Q: What are the two sequences?

A: The target is the immunity protein Imm1 from Pseudomonadota, or possibly one domain of it: MTDSWLILSKRYGGDRRSPTANELSSAVHELFHESIPGMMESDYEEHGSASLRYGWDQGPMYVLDISRNGTVTFEQWADQDYEQELSPGQSMRVSEQRALELLSLLASGQPDQLRTEFKTGA

The starting binder is a nanobody of 123 residues: QVQLQESGGGLVQAGGSLRLSCAASGRIDSNFIMGWFRQAPGKEREFVTAIIGSLGVTNYADSVKGRFTISRDNAKNTAYLQMNSLKPEDTAVYYCAGTELFLVRQESFYAYWGQGTQVTVSS

Predicted complex (target, then binder):
């Protein structure tokens, strides 16, 4: 299988296949800065993350999960069904700008470089 | 919408250096992705490098990693390709390209293209 896909999931749901750079930037900005009148902090914790998935129909899947508090988690799976994790997930706490850099590495098809960033940037 | 203009190509001896420029004009934002492709005689056009928006995330083809550096001047909307340690196999027409989509290695994802500039590396 040679065709890869890229899916952005915003914190309130709504998957976006093949997001633009602007759509990714907007989703991250919304995650860190949105304040909805009447919404409690517990509501933000319930919907406190967004994710980016890069994968193939028959091949590995790489996931970055970004929380509102700046925690980024990198996961590597043997397939898109989350049945076999290839290595333990790695996390680090980053700025909004750094989160965008890491997301852009994944979005541009560089999971090997992303893996290196989590080993050295911890 | 967006026009791309390359400059800086020329003839250089092996081991030498050249710097290419790509000026983008039109409706450009800080997330616009700029890249370089090249086409050697008798070969298909191939990915060289791209820089993702003003954040400066870069992607390099293996054949140029460590020798080529892409950068962007955000105020001028201009991308630069510094080519060092040039080899005869780097001889090609170099094309600047632009996209809003992240799959930067795939030529078909680039909507905007320059006219190309010739780089010739003599042995």
């Amino acid at each position: 299988m040679t065709d890869s896909w890229l899916i952005l999931s915003k914190r309130y749901g709504g998957d976006r296949r093949s997001p633009t750079a602007n759509e990714l930037s907007s989703a991250v900005h919304e995650l860190f800065h949105e304040s909805i009148p009447g919404m409690m902090e517990s509501d933000y914790e319930e919907h406190g993350s967004a994710s980016l998935r890069y994968g193939w129909d028959q091949g590995p899947m790489y996931v970055l999960d970004i929380s509102r508090n700046g925690t980024v988690t990198f996961e590597q799976w043997a397939d898109q069904d989350y049945e076999q994790e290839l290595s333990p997930g790695q996390s680090m706490r980053v700025s909004e700008q750094r989160a965008l850099e890491l997301l852009s590495l994944l979005a541009s098809g560089q999971p090997d470089q992303l893996r290196t960033e989590f080993k050295t940037g911890a | 919408q967006v026009q791309l203009q390359e400059s800086g190509g020329g003839l250089v001896q092996a081991g030498g250096s050249l710097r290419l420029s790509c000026a983008a004009s039109g409706r450009i934002d800080s997330n616009f992705i700029m890249g370089w492709f090249r086409q050697a005689p008798g070969k298909e056009r191939e990915f060289v490098t791209a820089i993702i928006g003003s954040l400066g995330v870069t992607n390099y083809a293996d054949s140029v990693k460590g020798r080529f550096t892409i950068s962007r001047d955000n105020a001028k909307n201009t991308a630069y390709l510094q080519m060092n340690s040039l080899k005869p196999e780097d001889t090609a027409v170099y094309y600047c390209a632009g996209t809003e989509l992240f799959l930067v290695r795939q030529e078909s994802f680039y909507a905007y293209w320059g006219q190309g500039t010739q780089v010739t590396v003599s042995s």

Residues are numbered sequentially along each chain, with no antibody numbering scheme. All structures and binding outcomes here are computed predictions, not measurements.

Q: Where is the site?

A: It spans two helical stretches of the target, one including Ala21, Asn22, Leu24 and Ser25, the other running from Gln97 to Ser108. Beside them lie the strand residues Trp5, Leu6 and Tyr54, and the loop residues Ser4, Ser18, Pro19, Thr20 and Gln110. All three binder CDR loops reach this surface. Each trial is compared with the baseline, the best design up to that point.

Q: What does Asp29Leu + Asn31Pro do in the binder's CDR1?

A: The pair is predicted to bind more weakly. In the baseline, both residues hydrogen-bond to the target's Asn22, and Asn31 also rests against Ala21 and Asn22. Neither new side chain can form such a bond, and proline also restricts the backbone. The variant has no reliable modelled pose, and the two mutations' effects cannot be separated.

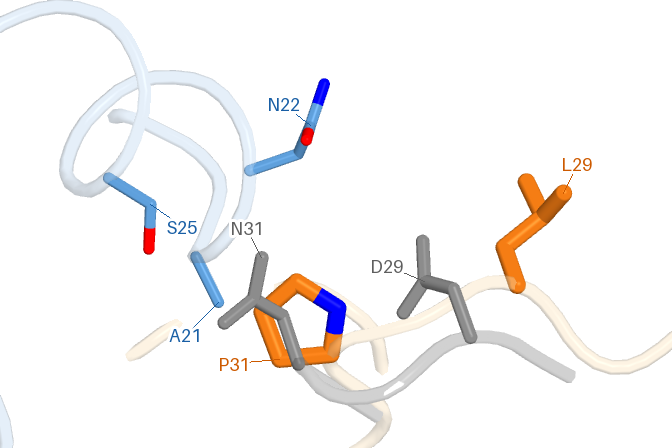
Asp29Leu + Asn31Pro near the target's Ala21, Asn22 and Ser25, with old side chains in gray, new ones in orange and target residues in blue. The close-ups each come from a single predicted structure, whose polar contacts are dashed; the text goes by what most predictions agree on, which may be fewer bonds.

Q: And Phe102Tyr, in CDR3?

A: It is computed to be unfavorable. The binder's Phe102 sits among the target's Leu6, Thr20, Ala21, Leu24, Ser104 and Ala107, a largely nonpolar pocket. The tyrosine variant cannot be placed with confidence, but the pocket plausibly has neither room nor a good partner for an added hydroxyl.

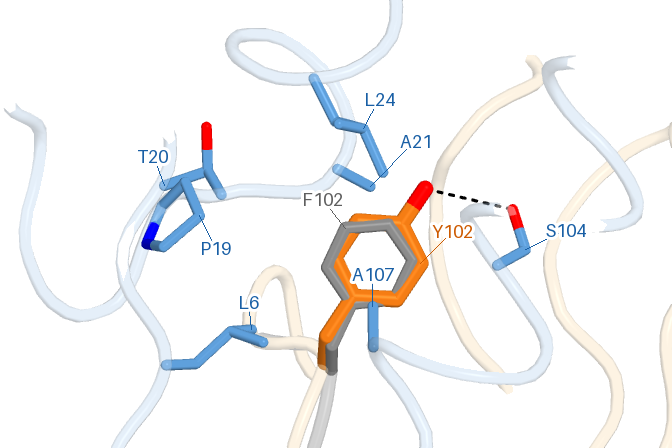
Phe102Tyr among the target's Leu6, Pro19, Thr20, Ala21, Leu24, Ser104 and Ala107.

Q: What about Asn31Leu + Val57Ala, in CDR1 and CDR2?

A: Predicted binding is much weaker. Leucine lacks the amide with which Asn31 bonds to the target's Asn22. Alanine trims a valine that lies against Glu101, Ser104 and Leu105 on the other target helix. No dependable pose emerges, and either change, or both, could be responsible.

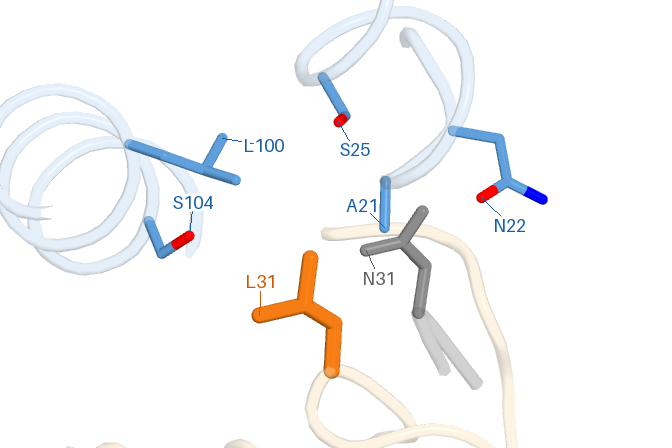
Asn31Leu from this pair, with the target's Ala21, Asn22, Ser25, Leu100 and Ser104.

Q: How does Val57Tyr fare?

A: It is predicted to impair binding, and the binder's placement becomes uncertain. Valine is compact and nonpolar, which seems to suit its seat against the target's Leu105 and neighbors. A long aromatic side chain may not fit the same space.

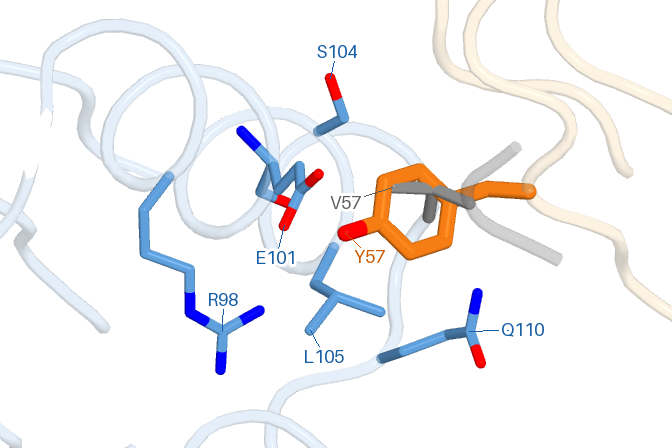
Val57Tyr beside the target's Arg98, Glu101, Ser104, Leu105 and Gln110.

Q: What happens with Asn31Asp?

A: This variant is predicted to bind more weakly. Aspartate keeps nearly the shape of asparagine, but adds a negative charge and cannot donate a side-chain hydrogen bond. Without a trustworthy pose the cause is an inference, but the contact with the target's Asn22 appears to favor a neutral amide.

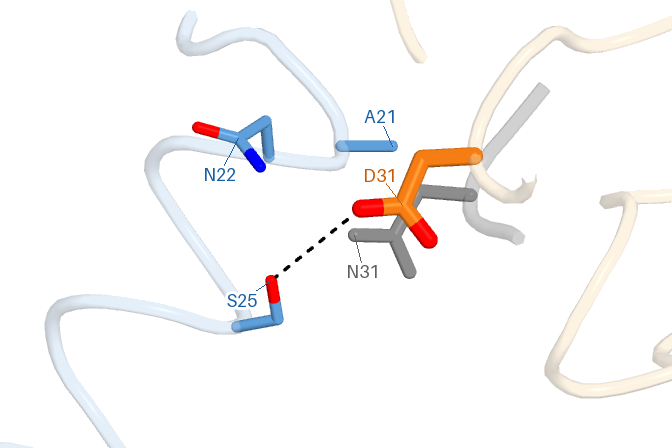
Asn31Asp next to the target's Ala21, Asn22 and Ser25.

Q: And Val57Ser?

A: It is predicted to be very damaging. Serine is smaller and more polar than valine, so it would probably cover less of the target's Glu101, Ser104 and Leu105, though the model settles on no clear pose. Taken with tyrosine, this suggests that the position needs both modest size and nonpolar character.

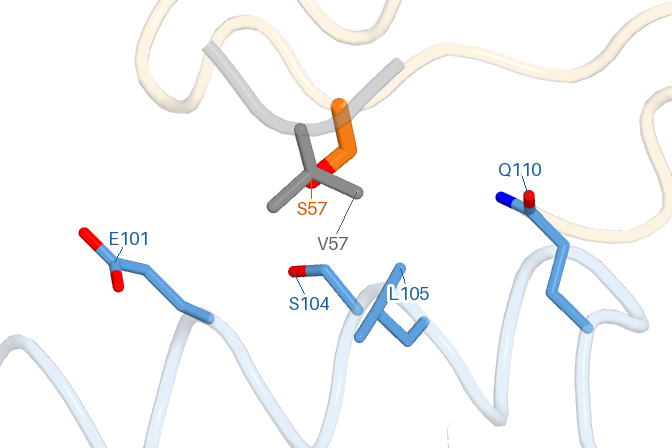
Val57Ser with the target's Glu101, Ser104, Leu105 and Gln110.

Q: What does Leu103Met do in CDR3?

A: It is predicted to improve binding. The binder's leucine only grazes the target's Ser4, Tyr54 and Ala107, whereas methionine packs against Ser4. Its longer, unbranched side chain probably reaches a surface that leucine cannot settle onto. Met103 joins the baseline.

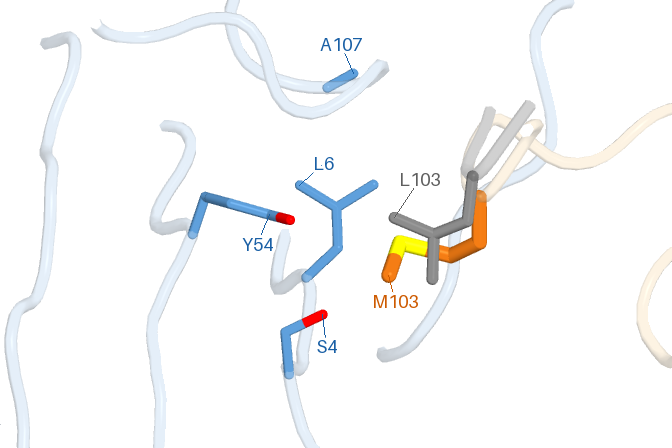
Leu103Met near the target's Ser4, Leu6, Tyr54 and Ala107.

Q: What about Asn31Tyr?

A: Predicted binding is far weaker, with no convincing pose. Tyrosine can form hydrogen bonds, but its hydroxyl sits at the end of a bulky ring. It is unlikely to reproduce the short reach from the binder's Asn31 to the target's Asn22.

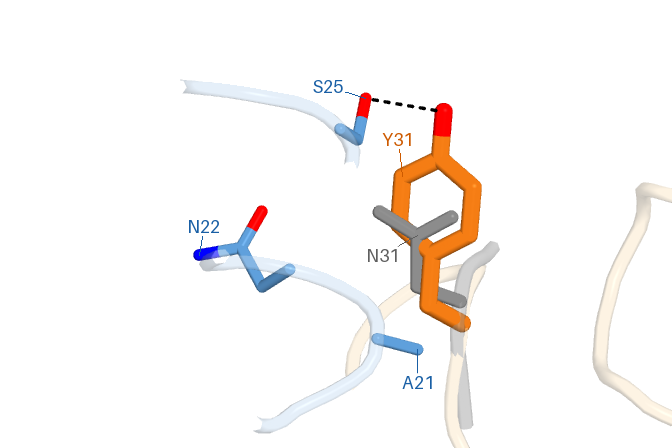
Asn31Tyr beside the target's Ala21, Asn22 and Ser25.

Q: And Gln106Arg, in CDR3?

A: It is predicted to be tolerated, with essentially no change. The binder's glutamine skims the target's Thr2 and Ser4, and arginine skims Asp3 and Ser4. Opposite charges come near each other, but the contact at this edge seems too marginal to matter. The baseline keeps Gln106.

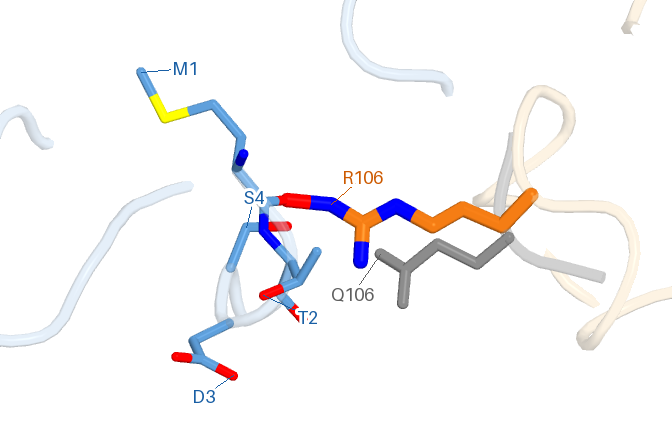
Gln106Arg near the target's Met1, Thr2, Asp3 and Ser4.

Q: How does Asn31Ile fare?

A: It is computed to be strongly unfavorable, and the pose is unresolved. Isoleucine is branched and nonpolar, with no side-chain group to bond to the target's Asn22. Acidic, aromatic and aliphatic replacements all weaken predicted binding here, which points to a need for asparagine's small, neutral, polar side chain.

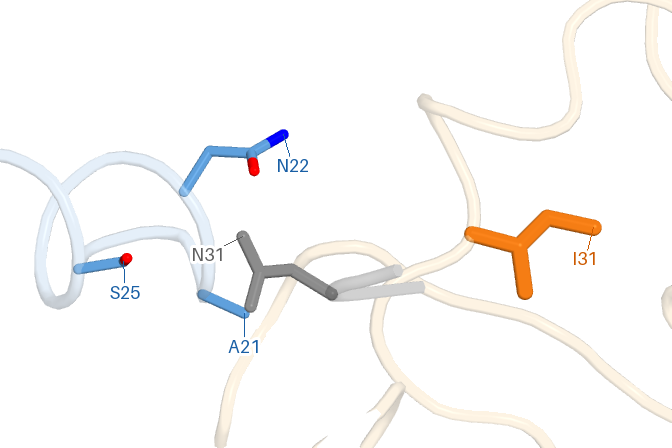
Asn31Ile, laid onto the earlier design's pose, with the target's Ala21, Asn22 and Ser25.

Q: What does Thr58Ile do in CDR2?

A: The variant is predicted to bind more weakly. The binder's residue 58 hydrogen-bonds through its backbone to the target's Gln110, and that bond is present with either side chain. The contacts therefore do not explain the loss.

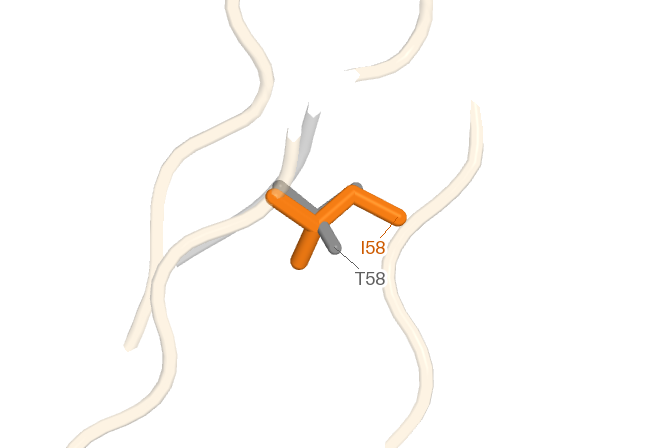
Thr58Ile, with no target residue close enough to be drawn.

Q: And Leu55Thr, in the same loop?

A: Predicted binding is about the same. Leucine lies against the target's Gln97 and Leu100, while threonine lies against Leu100 and Glu101. The shorter side chain trades one neighbor for another and keeps Leu100, so a long one seems unnecessary here. Leu55 stays in the baseline.

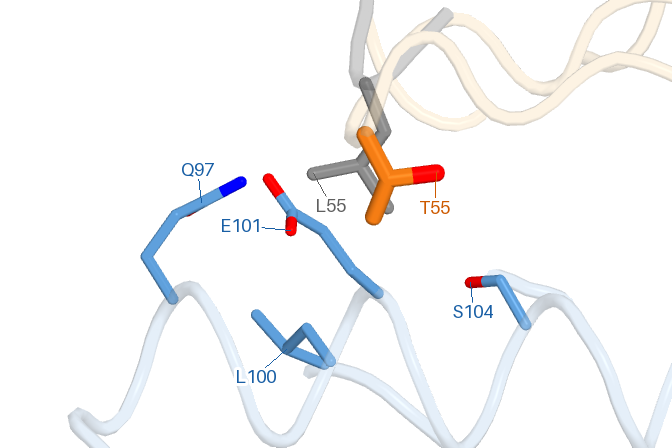
Leu55Thr beside the target's Gln97, Leu100, Glu101 and Ser104.

Q: What about Ile52Leu + Leu55Val, both in CDR2?

A: Together they are predicted to be advantageous. The binder's Ile52 only brushes the target's Ser104 and Ser108, while Leu52 packs against both, perhaps because its branch lies farther from the backbone. Val55 keeps contact with Leu100 and gives up Gln97. Elsewhere, the binder's Phe102 loses its contact with Ser104. Closer packing at 52 is a plausible source of the gain, but neither mutation is tested alone. Both enter the baseline.

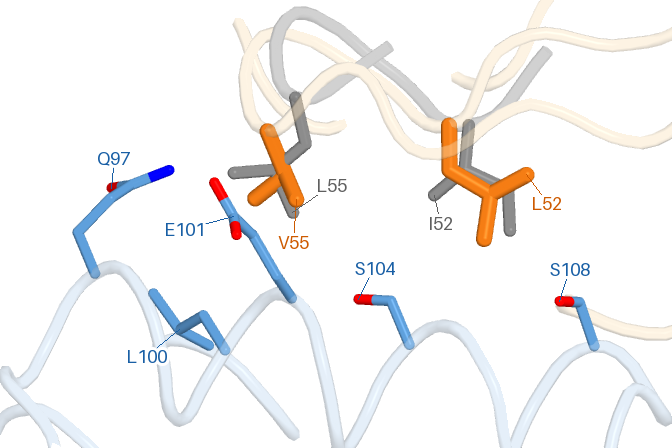
Ile52Leu + Leu55Val along the target's Gln97, Leu100, Glu101, Ser104 and Ser108.

Q: How does Leu101Val fare in CDR3?

A: It is predicted to impair binding. The binder's Leu101 rests on the target's Thr20, whereas valine contacts Ser18 instead. The shorter side chain apparently gives up a more useful contact than it gains, so Leu101 stays.

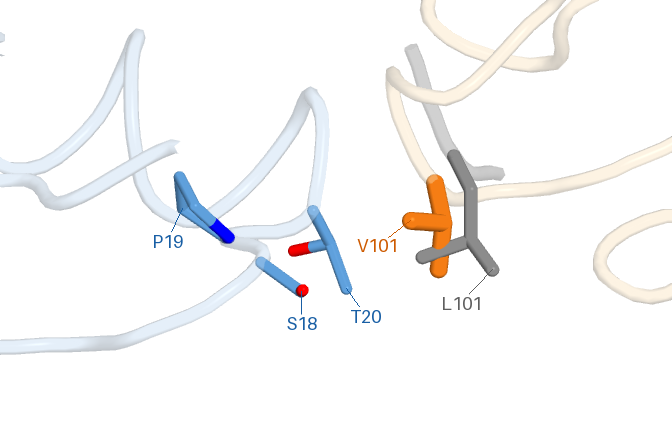
Leu101Val by the target's Ser18, Pro19 and Thr20.

Q: And Phe102Leu?

A: This variant is predicted to bind much more tightly. Leucine keeps the ring's contacts with the target's Leu6, Thr20, Ala21, Leu24 and Ala107, and adds both packing and a backbone-to-backbone hydrogen bond with Pro19. Elsewhere, the binder's Asn31 gains a hydrogen bond to the target's Ser25, and the binder's Met103 packs against Ser4 and Trp5.

A smaller nonpolar side chain may let the loop sit closer, which would also fit the weaker prediction for tyrosine. Leu102 is carried into the baseline.

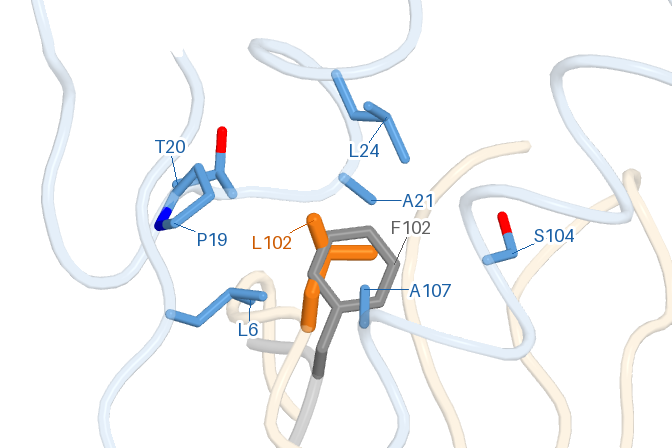
Phe102Leu among the target's Leu6, Pro19, Thr20, Ala21, Leu24, Ser104 and Ala107.

Q: What does Leu52Thr + Asn59Tyr do in CDR2?

A: Predicted binding is much weaker. The binder's Leu52 covers the target's Ser104 and Ser108, while its Asn59 hydrogen-bonds to the Ser108 backbone and leans on Gln110. Threonine shortens the first side chain, and tyrosine replaces the second with a bulky ring. Both contacts could suffer, but the pose is uncertain and neither change is isolated. The baseline is unchanged.

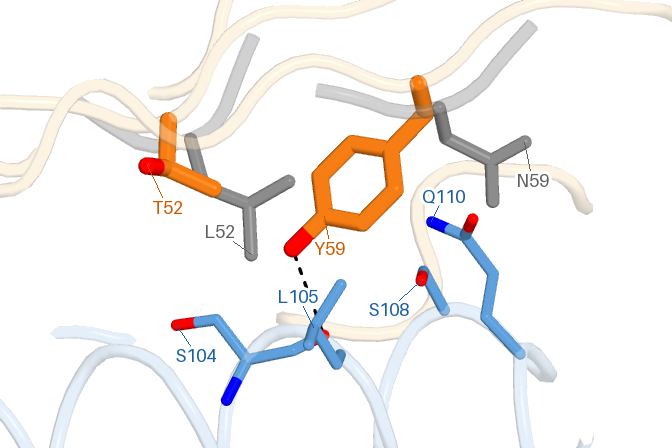
Leu52Thr + Asn59Tyr near the target's Ser104, Leu105, Ser108 and Gln110.

Q: Which design comes out best overall?

A: The one carrying Ile52Leu + Leu55Val + Phe102Leu + Leu103Met. It is predicted to bind much more tightly than the starting nanobody, and its interface is modelled with confidence. Its sequence is: QVQLQESGGGLVQAGGSLRLSCAASGRIDSNFIMGWFRQAPGKEREFVTAILGSVGVTNYADSVKGRFTISRDNAKNTAYLQMNSLKPEDTAVYYCAGTELLMVRQESFYAYWGQGTQVTVSS

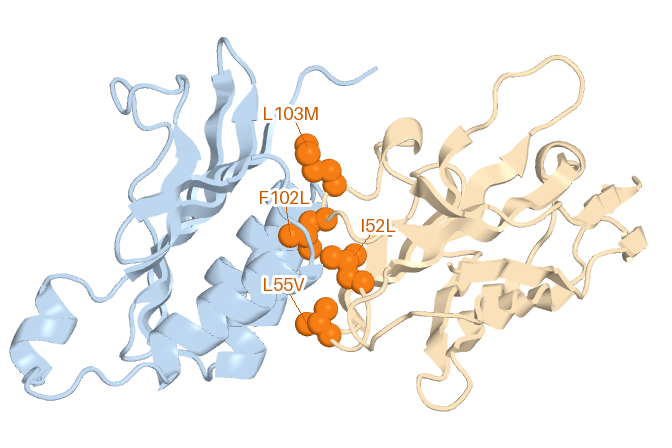
The whole final complex, with the target in pale blue, the binder in pale orange and the side chains that differ from the start as orange spheres.

Q: What does this target want from a binder?

A: In CDR3, the predictions favor nonpolar side chains of well-matched size. Leucine at 102 fills the pocket around the target's Leu6, Leu24 and Ala107, with backbone bonds from the binder's 102 to Pro19 and from its Glu100 to Ala21. Leucine at 101 covers the target's Thr20, and methionine at 103 extends to Ser4, Trp5, Leu6 and Tyr54 in the final model.

In CDR2, they favor compact valine at 57 against the target's Leu105, and Leu52 paired with Val55 along the same helix. The binder's Thr58 and Asn59 supply hydrogen bonds at its end. In CDR1, they favor asparagine at 31, bonding to the target's Asn22 and Ser25, with the binder's Asp29 alongside.

The changes to avoid, by these predictions, are replacing Asn31, putting a bulky or small polar residue at 57, using an aromatic ring at 102, shortening 101, and placing isoleucine at 58 or the Thr52 and Tyr59 pair in CDR2. Positions 55 and 106 look more forgiving.